Side-chain swaps in a minibinder against Cmr5

The site on Cmr5, a protein associated with the CRISPR type III-B/RAMP module, posed a problem of mixed chemistry. Its helices and loops placed nonpolar side chains and exposed backbone among charges of both signs, so a binder had to cover greasy surface while accommodating the polar groups around it. All structures and outcomes were computed rather than measured, with each effect on binding inferred from a model of the complex and the scoring of its interface.

Target sequence: MVEGLKVKTLEQERANFCLEEVKNLPKEKDKRDKYKANARRLPAFIVSNGLISTLAFYKSKEETKPVYYTLNKWLQKRGYIPRDKDALEEFVNKDFQILRLATTEILALANWLKRTVEIEIKEEKANSLGEREGQ

Starting 92-residue minibinder: MTLKERFRRMFKNPSFRRLYRDLREIFERKLEEEGGLVVVAYQALEELQKRDGSYSQEERFGALYLIMVDSGYSEKDADLTLADIQEFLESQ

In silico complex, binder last:
């Protein structure tokens, strides 16, 4: 392959983007917890269902939409879709090679997003007895 | 030596100058049609390969890098775009 290209920098760009997205999540616990759950499931969902089905599912539900917006923003930022365009609407008529290209990138980002939410959105360390309800 | 300097040296070769012209024409046409840089870049490389498969990947990527920079994209965007495409091609 071509030597000197910044593959390492691309990994850093993915990681930094995911960190900023998670840092900017709403502070409400329910919203953060739902984002984490849906981001954690995202890589396997892509592998099992493919790009278009994943985008459609994540766009269709209020609890998954915040993850969909993260994906859409990344695709715009990296140049997989035009700025101000919707990813699902753009990809439904793209040929197989473009879908494979975009799927490879979205999967790479999804893996970073999963790691990021696991690190940044943690269970509270307080082992509150009231929280346990383990009366 | 920067990537830009390395690829600019290829212009000493007349075949590289022809590659640059042909690929630039394709790239500009695709950009008007699509608009997303990574997709446009990939499609331009693919169309060039179908027209004339005689160029190495280094020649094609070098020409495309210079075309993106000459079209006003930053060196970072050009680098990352080619890195995206190279990562994809290696995953096939």
């Amino acid at each position: 392959m071509v030597e000197g290209l910044k593959v390492k920098t691309l990994e850093q760009e993915r990681a930094n983007f995911c960190l900023e997205e998670v840092k900017n999540l709403p502070k409400e616990k329910d919203k953060r917890d739902k984002y984490k759950a849906n981001a954690r499931r995202l890589p396997a969902f892509i592998v099992s269902n493919g790009l278009i089905s994943t985008l459609a599912f994540y766009k269709s539900k209020e609890e998954t939409k915040p993850v969909y917006y993260t994906l859409n923003k990344w695709l715009q930022k990296r140049g997989y879709i035009p700025r101000d365009k919707d990813a699902l609407e753009e990809f439904v008529n793209k040929d197989f090679q473009i879908l494979r290209l975009a799927t490879t990138e979205i999967l790479a980002l999804a893996n970073w997003l999963k790691r990021t939410v696991e690190i940044e959105i943690k269970e509270e360390k307080a082992n509150s007895l009231g929280e346990r309800e383990g009366q | 030596m920067t990537l830009k300097e390395r690829f600019r040296r290829m212009f000493k070769n007349p075949s590289f100058r022809r590659l640059y012209r042909d690929l630039r024409e394709i790239f500009e046409r695709k950009l008007e049609e699509e608009g997303g840089l990574v997709v446009v870049a990939y499609q331009a490389l693919e169309e060039l390969q179908k027209r004339d498969g005689s160029y190495s990947q280094e020649e094609r990527f070098g020409a495309l890098y210079l075309i993106m920079v000459d079209s006003g994209y930053s060196e970072k965007d050009a680098d990352l775009t080619l890195a995206d495409i190279q990562e994809f091609l290696e995953s096939q």

Each trial made one swap in the binder and was compared with the parent sequence, meaning the best design up to that point.

In trial 1, V39->Y was predicted to diminish binding. V39, in the binder's third helix, lay against target Y80 and I98 and formed a backbone hydrogen bond with target G79. Tyrosine kept that bond and the I98 contact but traded Y80 for target K94. The larger ring probably could not settle where the compact valine had.

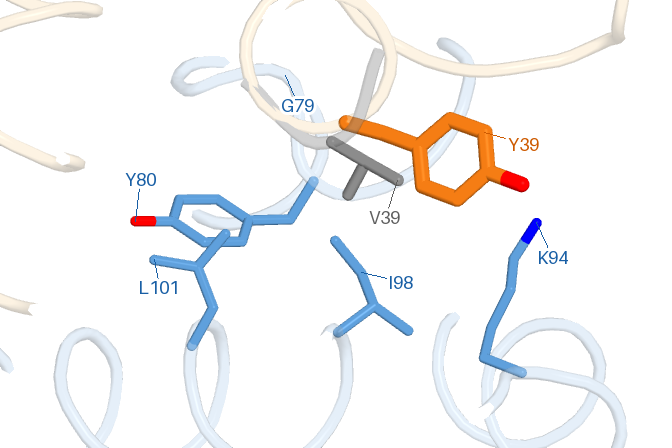
The V39->Y swap, with the old side chain in gray, the new one in orange and target G79, Y80, K94, I98 and L101 in blue. Here and below, any dashes link polar atoms that lie close in one sampled model; the text goes by what most predictions agree on, which may be fewer bonds.

Trial 2, Q86->W in the fifth helix, scored about level with the parent sequence. Glutamine contacted target M1, V2 and L5 and hydrogen-bonded to the V2 backbone, whereas tryptophan retained only L5. Binder R6 and D79 also lost their hydrogen bonds to the target backbone. These losses carried no evident cost, but with no gain either, Q86 stayed.

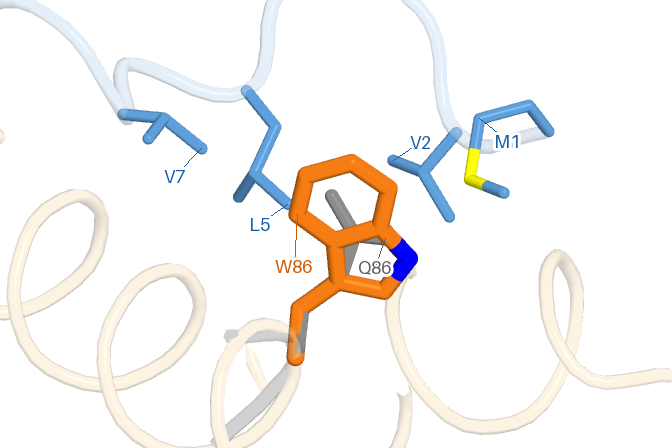
Q86->W beside target M1, V2, L5 and V7.

In trial 3, D79->G left predicted binding essentially unchanged. The aspartate, also in the fifth helix, rested on target L5 and K6 and hydrogen-bonded to the K6 backbone. Glycine only grazed L5, which suggested that the aspartate's contacts brought little net benefit.

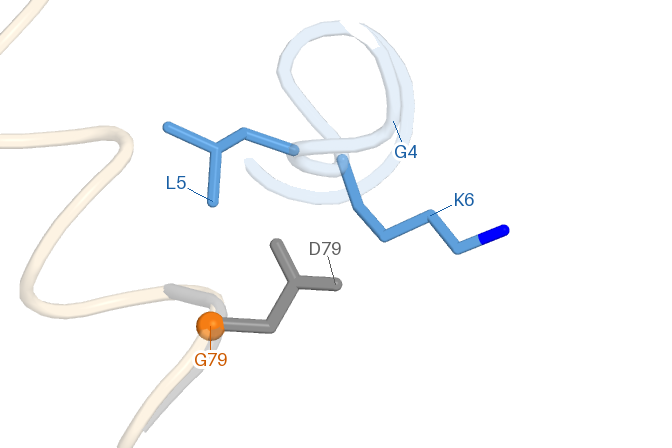
D79->G beside target G4, L5 and K6.

The Y42->Q swap in trial 4 scored below the parent sequence. Both residues reached from the third helix to target I98 and L101, so the contact partners alone did not explain the drop. A broad aromatic ring may have covered these nonpolar side chains better than a flexible, polar glutamine could.

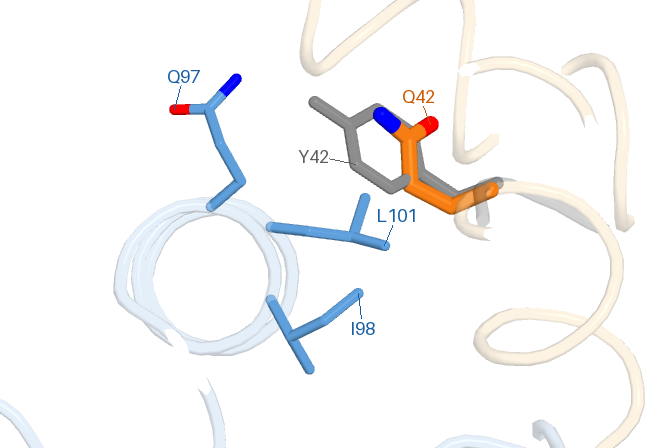
Y42->Q with target Q97, I98 and L101.

Trial 5 introduced E90->M in the binder's fifth helix and made no appreciable difference to predicted binding. Methionine lay against target M1 just as glutamate had, and binder Y42 picked up a contact with target Q97. A more hydrophobic partner for M1 appeared to offer no advantage.

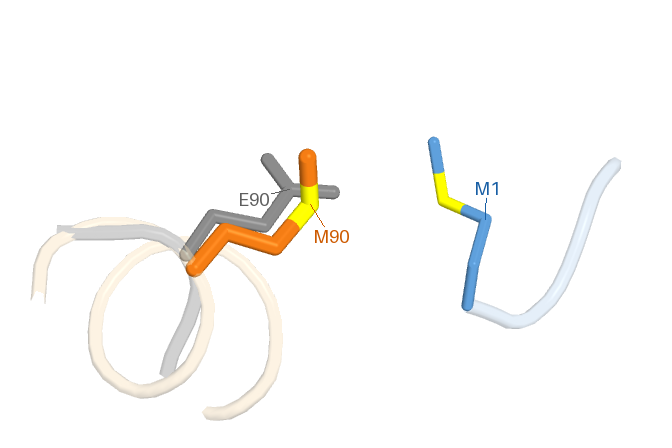
The binder's E90->M swap next to target M1.

In trial 6, V38->T was predicted to boost binding. Valine, in the third helix, sat against target G79 and Y80 and made a backbone hydrogen bond with G79. Threonine preserved all of this and added a hydrogen bond to the backbone of target R78. Its similar branched shape, with a hydroxyl replacing a methyl, probably let it satisfy a polar group without disturbing the fit. T38 was carried forward.

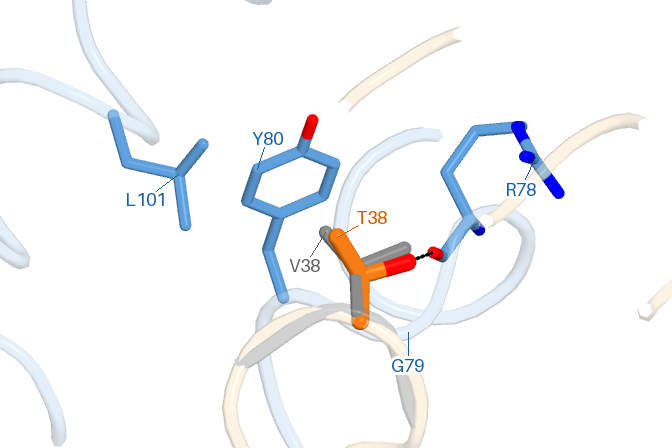
V38->T with target R78, G79, Y80 and L101.

Trial 7, Y42->V, scored below the new parent sequence. In that parent, tyrosine contacted target I98 and L101 and hydrogen-bonded to target Q97, while valine reached only L101. Since both a polar glutamine and a small nonpolar valine had fallen short, the position seemed to depend on the reach and breadth of the ring.

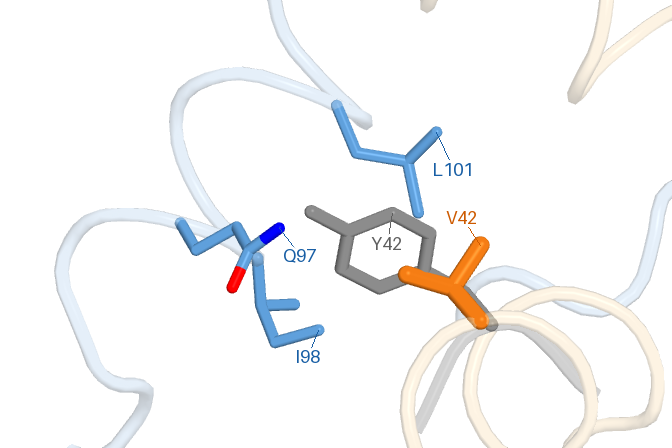
Y42->V with target Q97, I98 and L101.

With R6->Y in trial 8, predicted binding held steady. The arginine, in the binder's first helix, had hydrogen-bonded to the backbone of target E3, and tyrosine found no lasting partner. Binder L3 and Q57 lost contact with target G4 and V2, respectively, and binder Y42 lost its bond to target Q97. None of these interactions appeared essential.

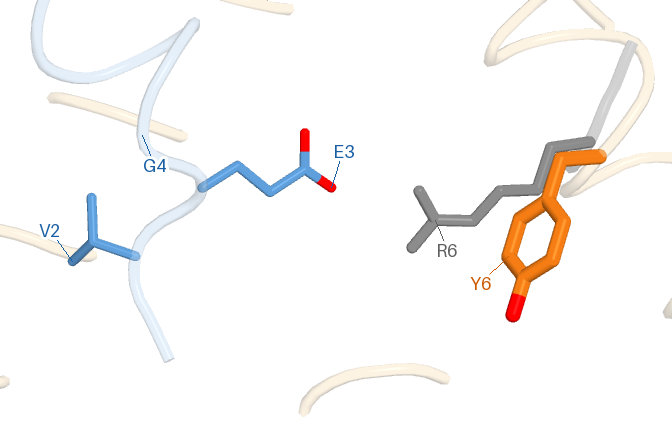
R6->Y near target V2, E3 and G4.

Trial 9, Q86->R, scored much like the parent sequence. Arginine only brushed target M1 and V2, giving up glutamine's closer packing and its bond to the V2 backbone. Contacts from binder L3, R6 and Q57 to the target's N-terminal segment also disappeared, again suggesting that this segment contributed little.

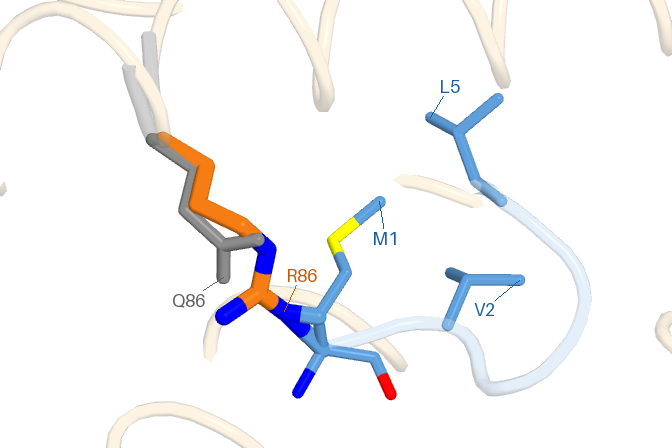
Q86->R beside target M1, V2 and L5.

In trial 10, Q86->D was predicted to neither boost nor diminish binding. Aspartate kept the contact with target L5 but not those with M1 and V2. The position had thus accepted aromatic, positive and negative replacements with no clear preference, and glutamine was retained.

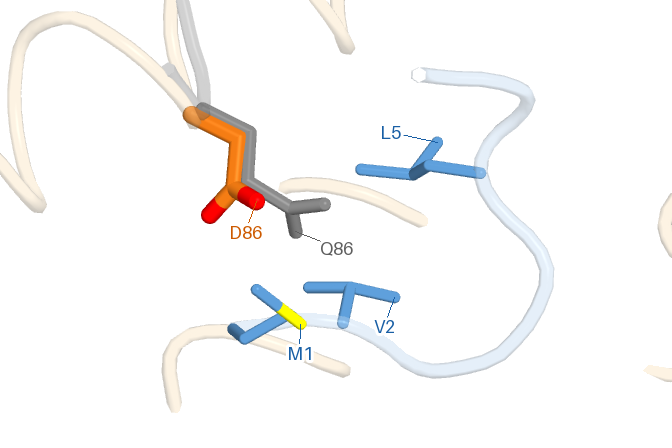
Q86->D beside target M1, V2 and L5.

The E58->N swap of trial 11 scored on a par with the parent sequence. Both residues, in the fourth helix, made only glancing contact with target V2, so removing the charge probably altered little at the interface. The hydrogen bond from binder Y42 to target Q97 was lost, once more without apparent penalty.

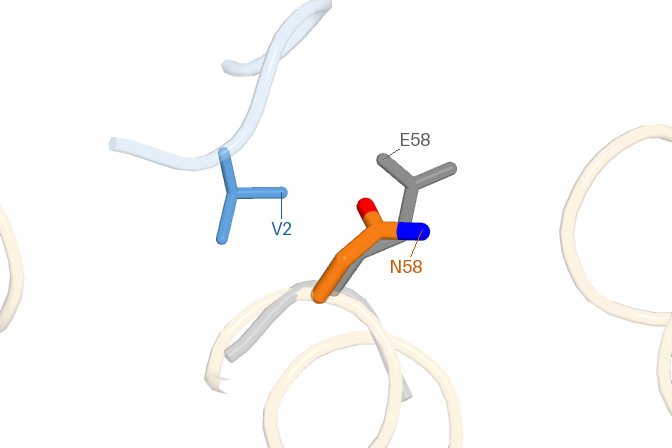
E58->N near target V2.

In trial 12, T81->Q in the fifth helix was predicted to diminish binding. Neither residue did more than skim target R78, but the neighbors changed. Binder L80 no longer lay against R78, and binder D84 lost its packing with target L10 while gaining a hydrogen bond to target Y80. The penalty may therefore have come indirectly, through disturbed packing nearby.

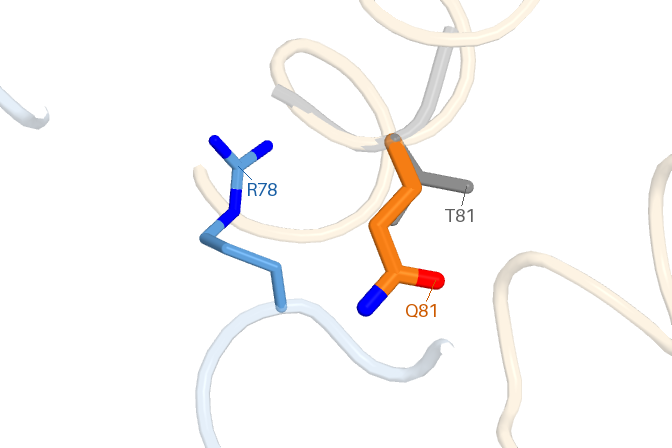
T81->Q near target R78.

Trial 13, G36->A, scored above the parent sequence. Glycine, in the loop before the third helix, had only fleeting contact with target G79, I81 and P82, whereas alanine nestled against target Y80 and I81. Relative to the parent, binder E34 gained a salt bridge with target K94 and binder E90 a contact with target M1, while binder D84 lost its packing with Y80. The added methyl plausibly filled a small gap and may also have steadied the loop. A36 joined T38 in the parent sequence.

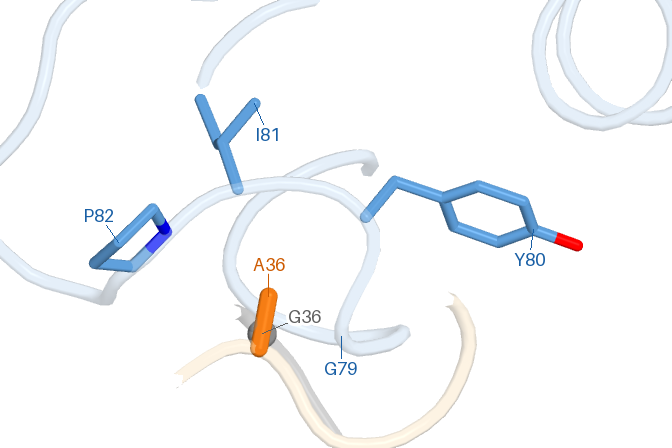
G36->A with target G79, Y80, I81 and P82.

In trial 14, F88->E was predicted to diminish binding sharply. Phenylalanine, in the fifth helix, lay across target R100, L101 and T104. Glutamate still touched R100 and L101, and it formed a salt bridge with R100 and a hydrogen bond with T104. Elsewhere, binder Q92 lost its bond to R100 and binder E90 its contact with target M1. The new polar interactions probably could not repay the loss of the ring and the cost of stripping water from a carboxylate.

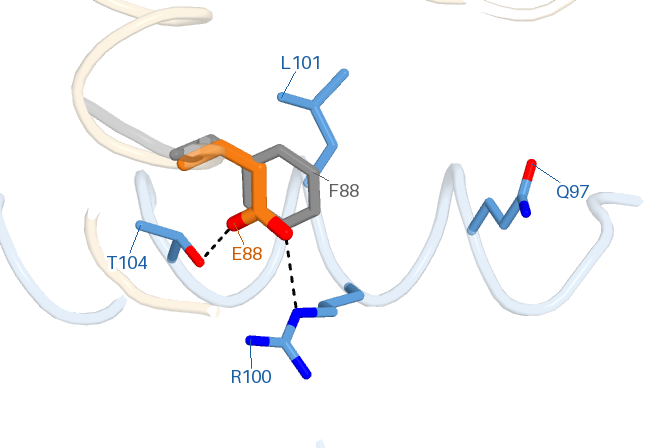
F88->E with target Q97, R100, L101 and T104.

The D84->S swap in trial 15 was predicted to boost binding. Aspartate, in the fifth helix, contacted target L10 and formed salt bridges with target R14 and R78, but it also sat near the like charge of target E105. Serine only lightly touched target L10, Y80 and E105. Binder D77 now paired with R78, while binder L80 lost a backbone hydrogen bond to R78 and binder E90 lost contact with target M1. Relief of repulsion, helped by the replacement salt bridge, may have outweighed the losses. S84 was carried forward.

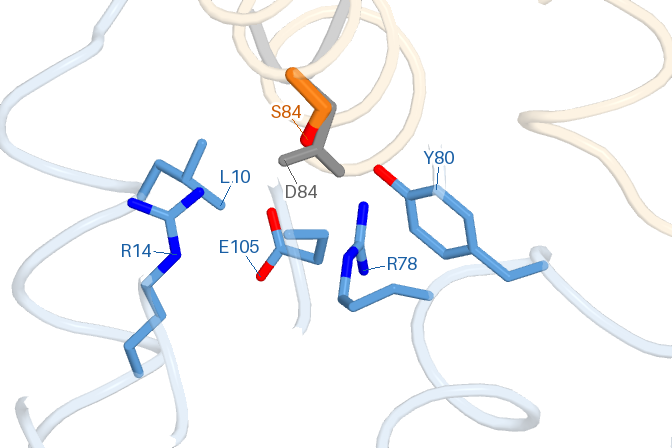
D84->S among target L10, R14, R78, Y80 and E105.

Trial 16, F88->D, scored below the updated parent sequence. Aspartate formed a salt bridge with target R100 and a hydrogen bond with target T104, but of the ring's packing it kept only that with L101. Binder Y42 and Q92 gained contacts around R100, and binder D79 and Q86 lost some at the target's N-terminus. As with glutamate, charge pairing seemed a poor substitute for aromatic surface.

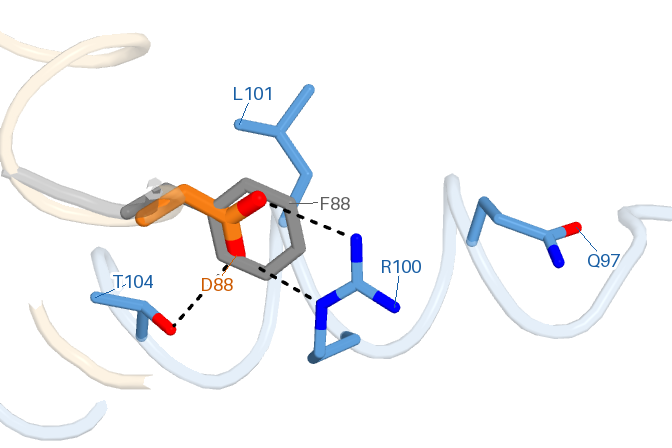
F88->D with target Q97, R100, L101 and T104.

In trial 17, E34->M in the second helix had no clear effect on predicted binding. Glutamate formed a salt bridge with target K94 but also lay near the negative charge of target E90. Methionine made marginal contact with target P82, K94 and I98, and binder Y42 lost its packing with I98. Removing an attraction and a repulsion together may have roughly canceled out.

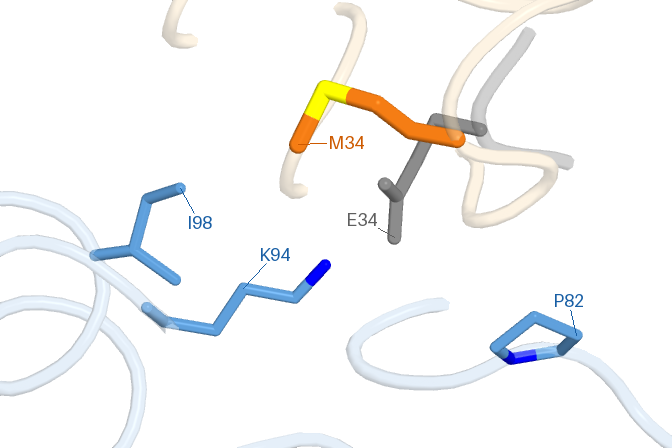
E34->M near target P82, K94 and I98.

Trial 18, F88->Y, scored about the same as the parent sequence. Tyrosine covered target R100, L101 and T104 as phenylalanine did. Set beside the two acidic swaps, this supported the inference that the ring was the useful feature. The extra hydroxyl was tolerated without benefit, and F88 stayed.

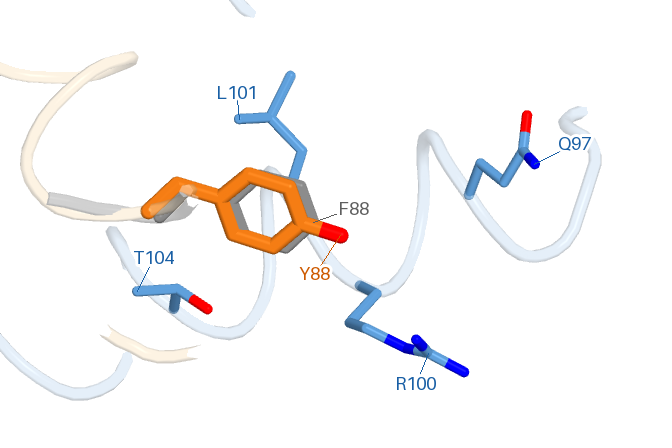
F88->Y with target Q97, R100, L101 and T104.

In trial 19, Q57->I in the fourth helix left predicted binding about where it was. Isoleucine contacted target V2 as glutamine had, while binder D79 and Q86 lost their packing with target L5 and V2, respectively. Extra hydrophobicity beside the target's N-terminus again appeared to bring nothing, and the swap was not kept.

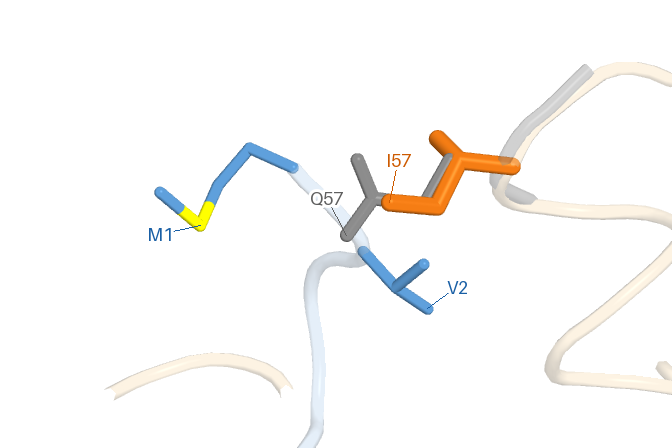
Q57->I beside target M1 and V2.

The best design overall combined G36->A, V38->T and D84->S. It scored far above the starting design, and its interface was predicted with confidence.

Final sequence: MTLKERFRRMFKNPSFRRLYRDLREIFERKLEEEGALTVVAYQALEELQKRDGSYSQEERFGALYLIMVDSGYSEKDADLTLASIQEFLESQ

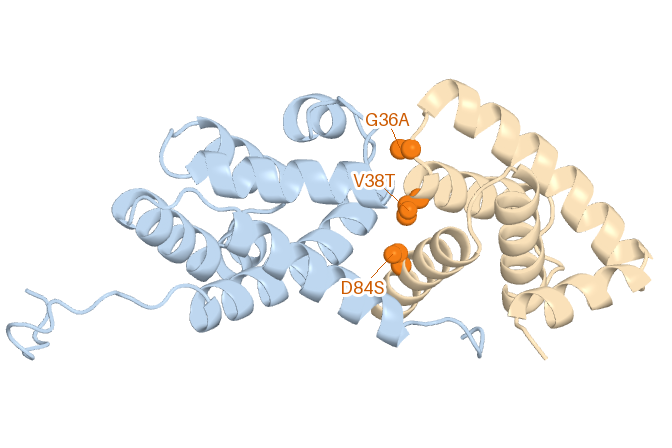
The whole final complex, with the target in pale blue, the binder in pale orange and the side chains changed by G36->A, V38->T and D84->S as orange spheres.

Taken together, the predictions favored compact binder side chains against the target stretch from R78 to I81. These were alanine at 36 to meet Y80 and I81, threonine at 38 to bond with the R78 backbone, and valine at 39 to lie against Y80 and I98. Along the target helix bearing I98, R100, L101 and T104, they favored aromatic rings, with tyrosine at binder position 42 and phenylalanine or tyrosine at 88. At binder position 84, near target E105, small neutral serine was preferred to aspartate despite the latter's salt bridges.

The predictions disfavored a bulky ring at binder position 39, loss of the ring at 42, glutamine in place of threonine at 81, and an acid at 88, especially glutamate. They were largely indifferent to the swaps tried at binder position 34 and at 6, 57, 58, 79, 86 and 90, the latter group facing the target's N-terminal segment. On this surface, predicted binding appeared to depend more on close fit, aromatic cover and avoiding like charges than on adding salt bridges.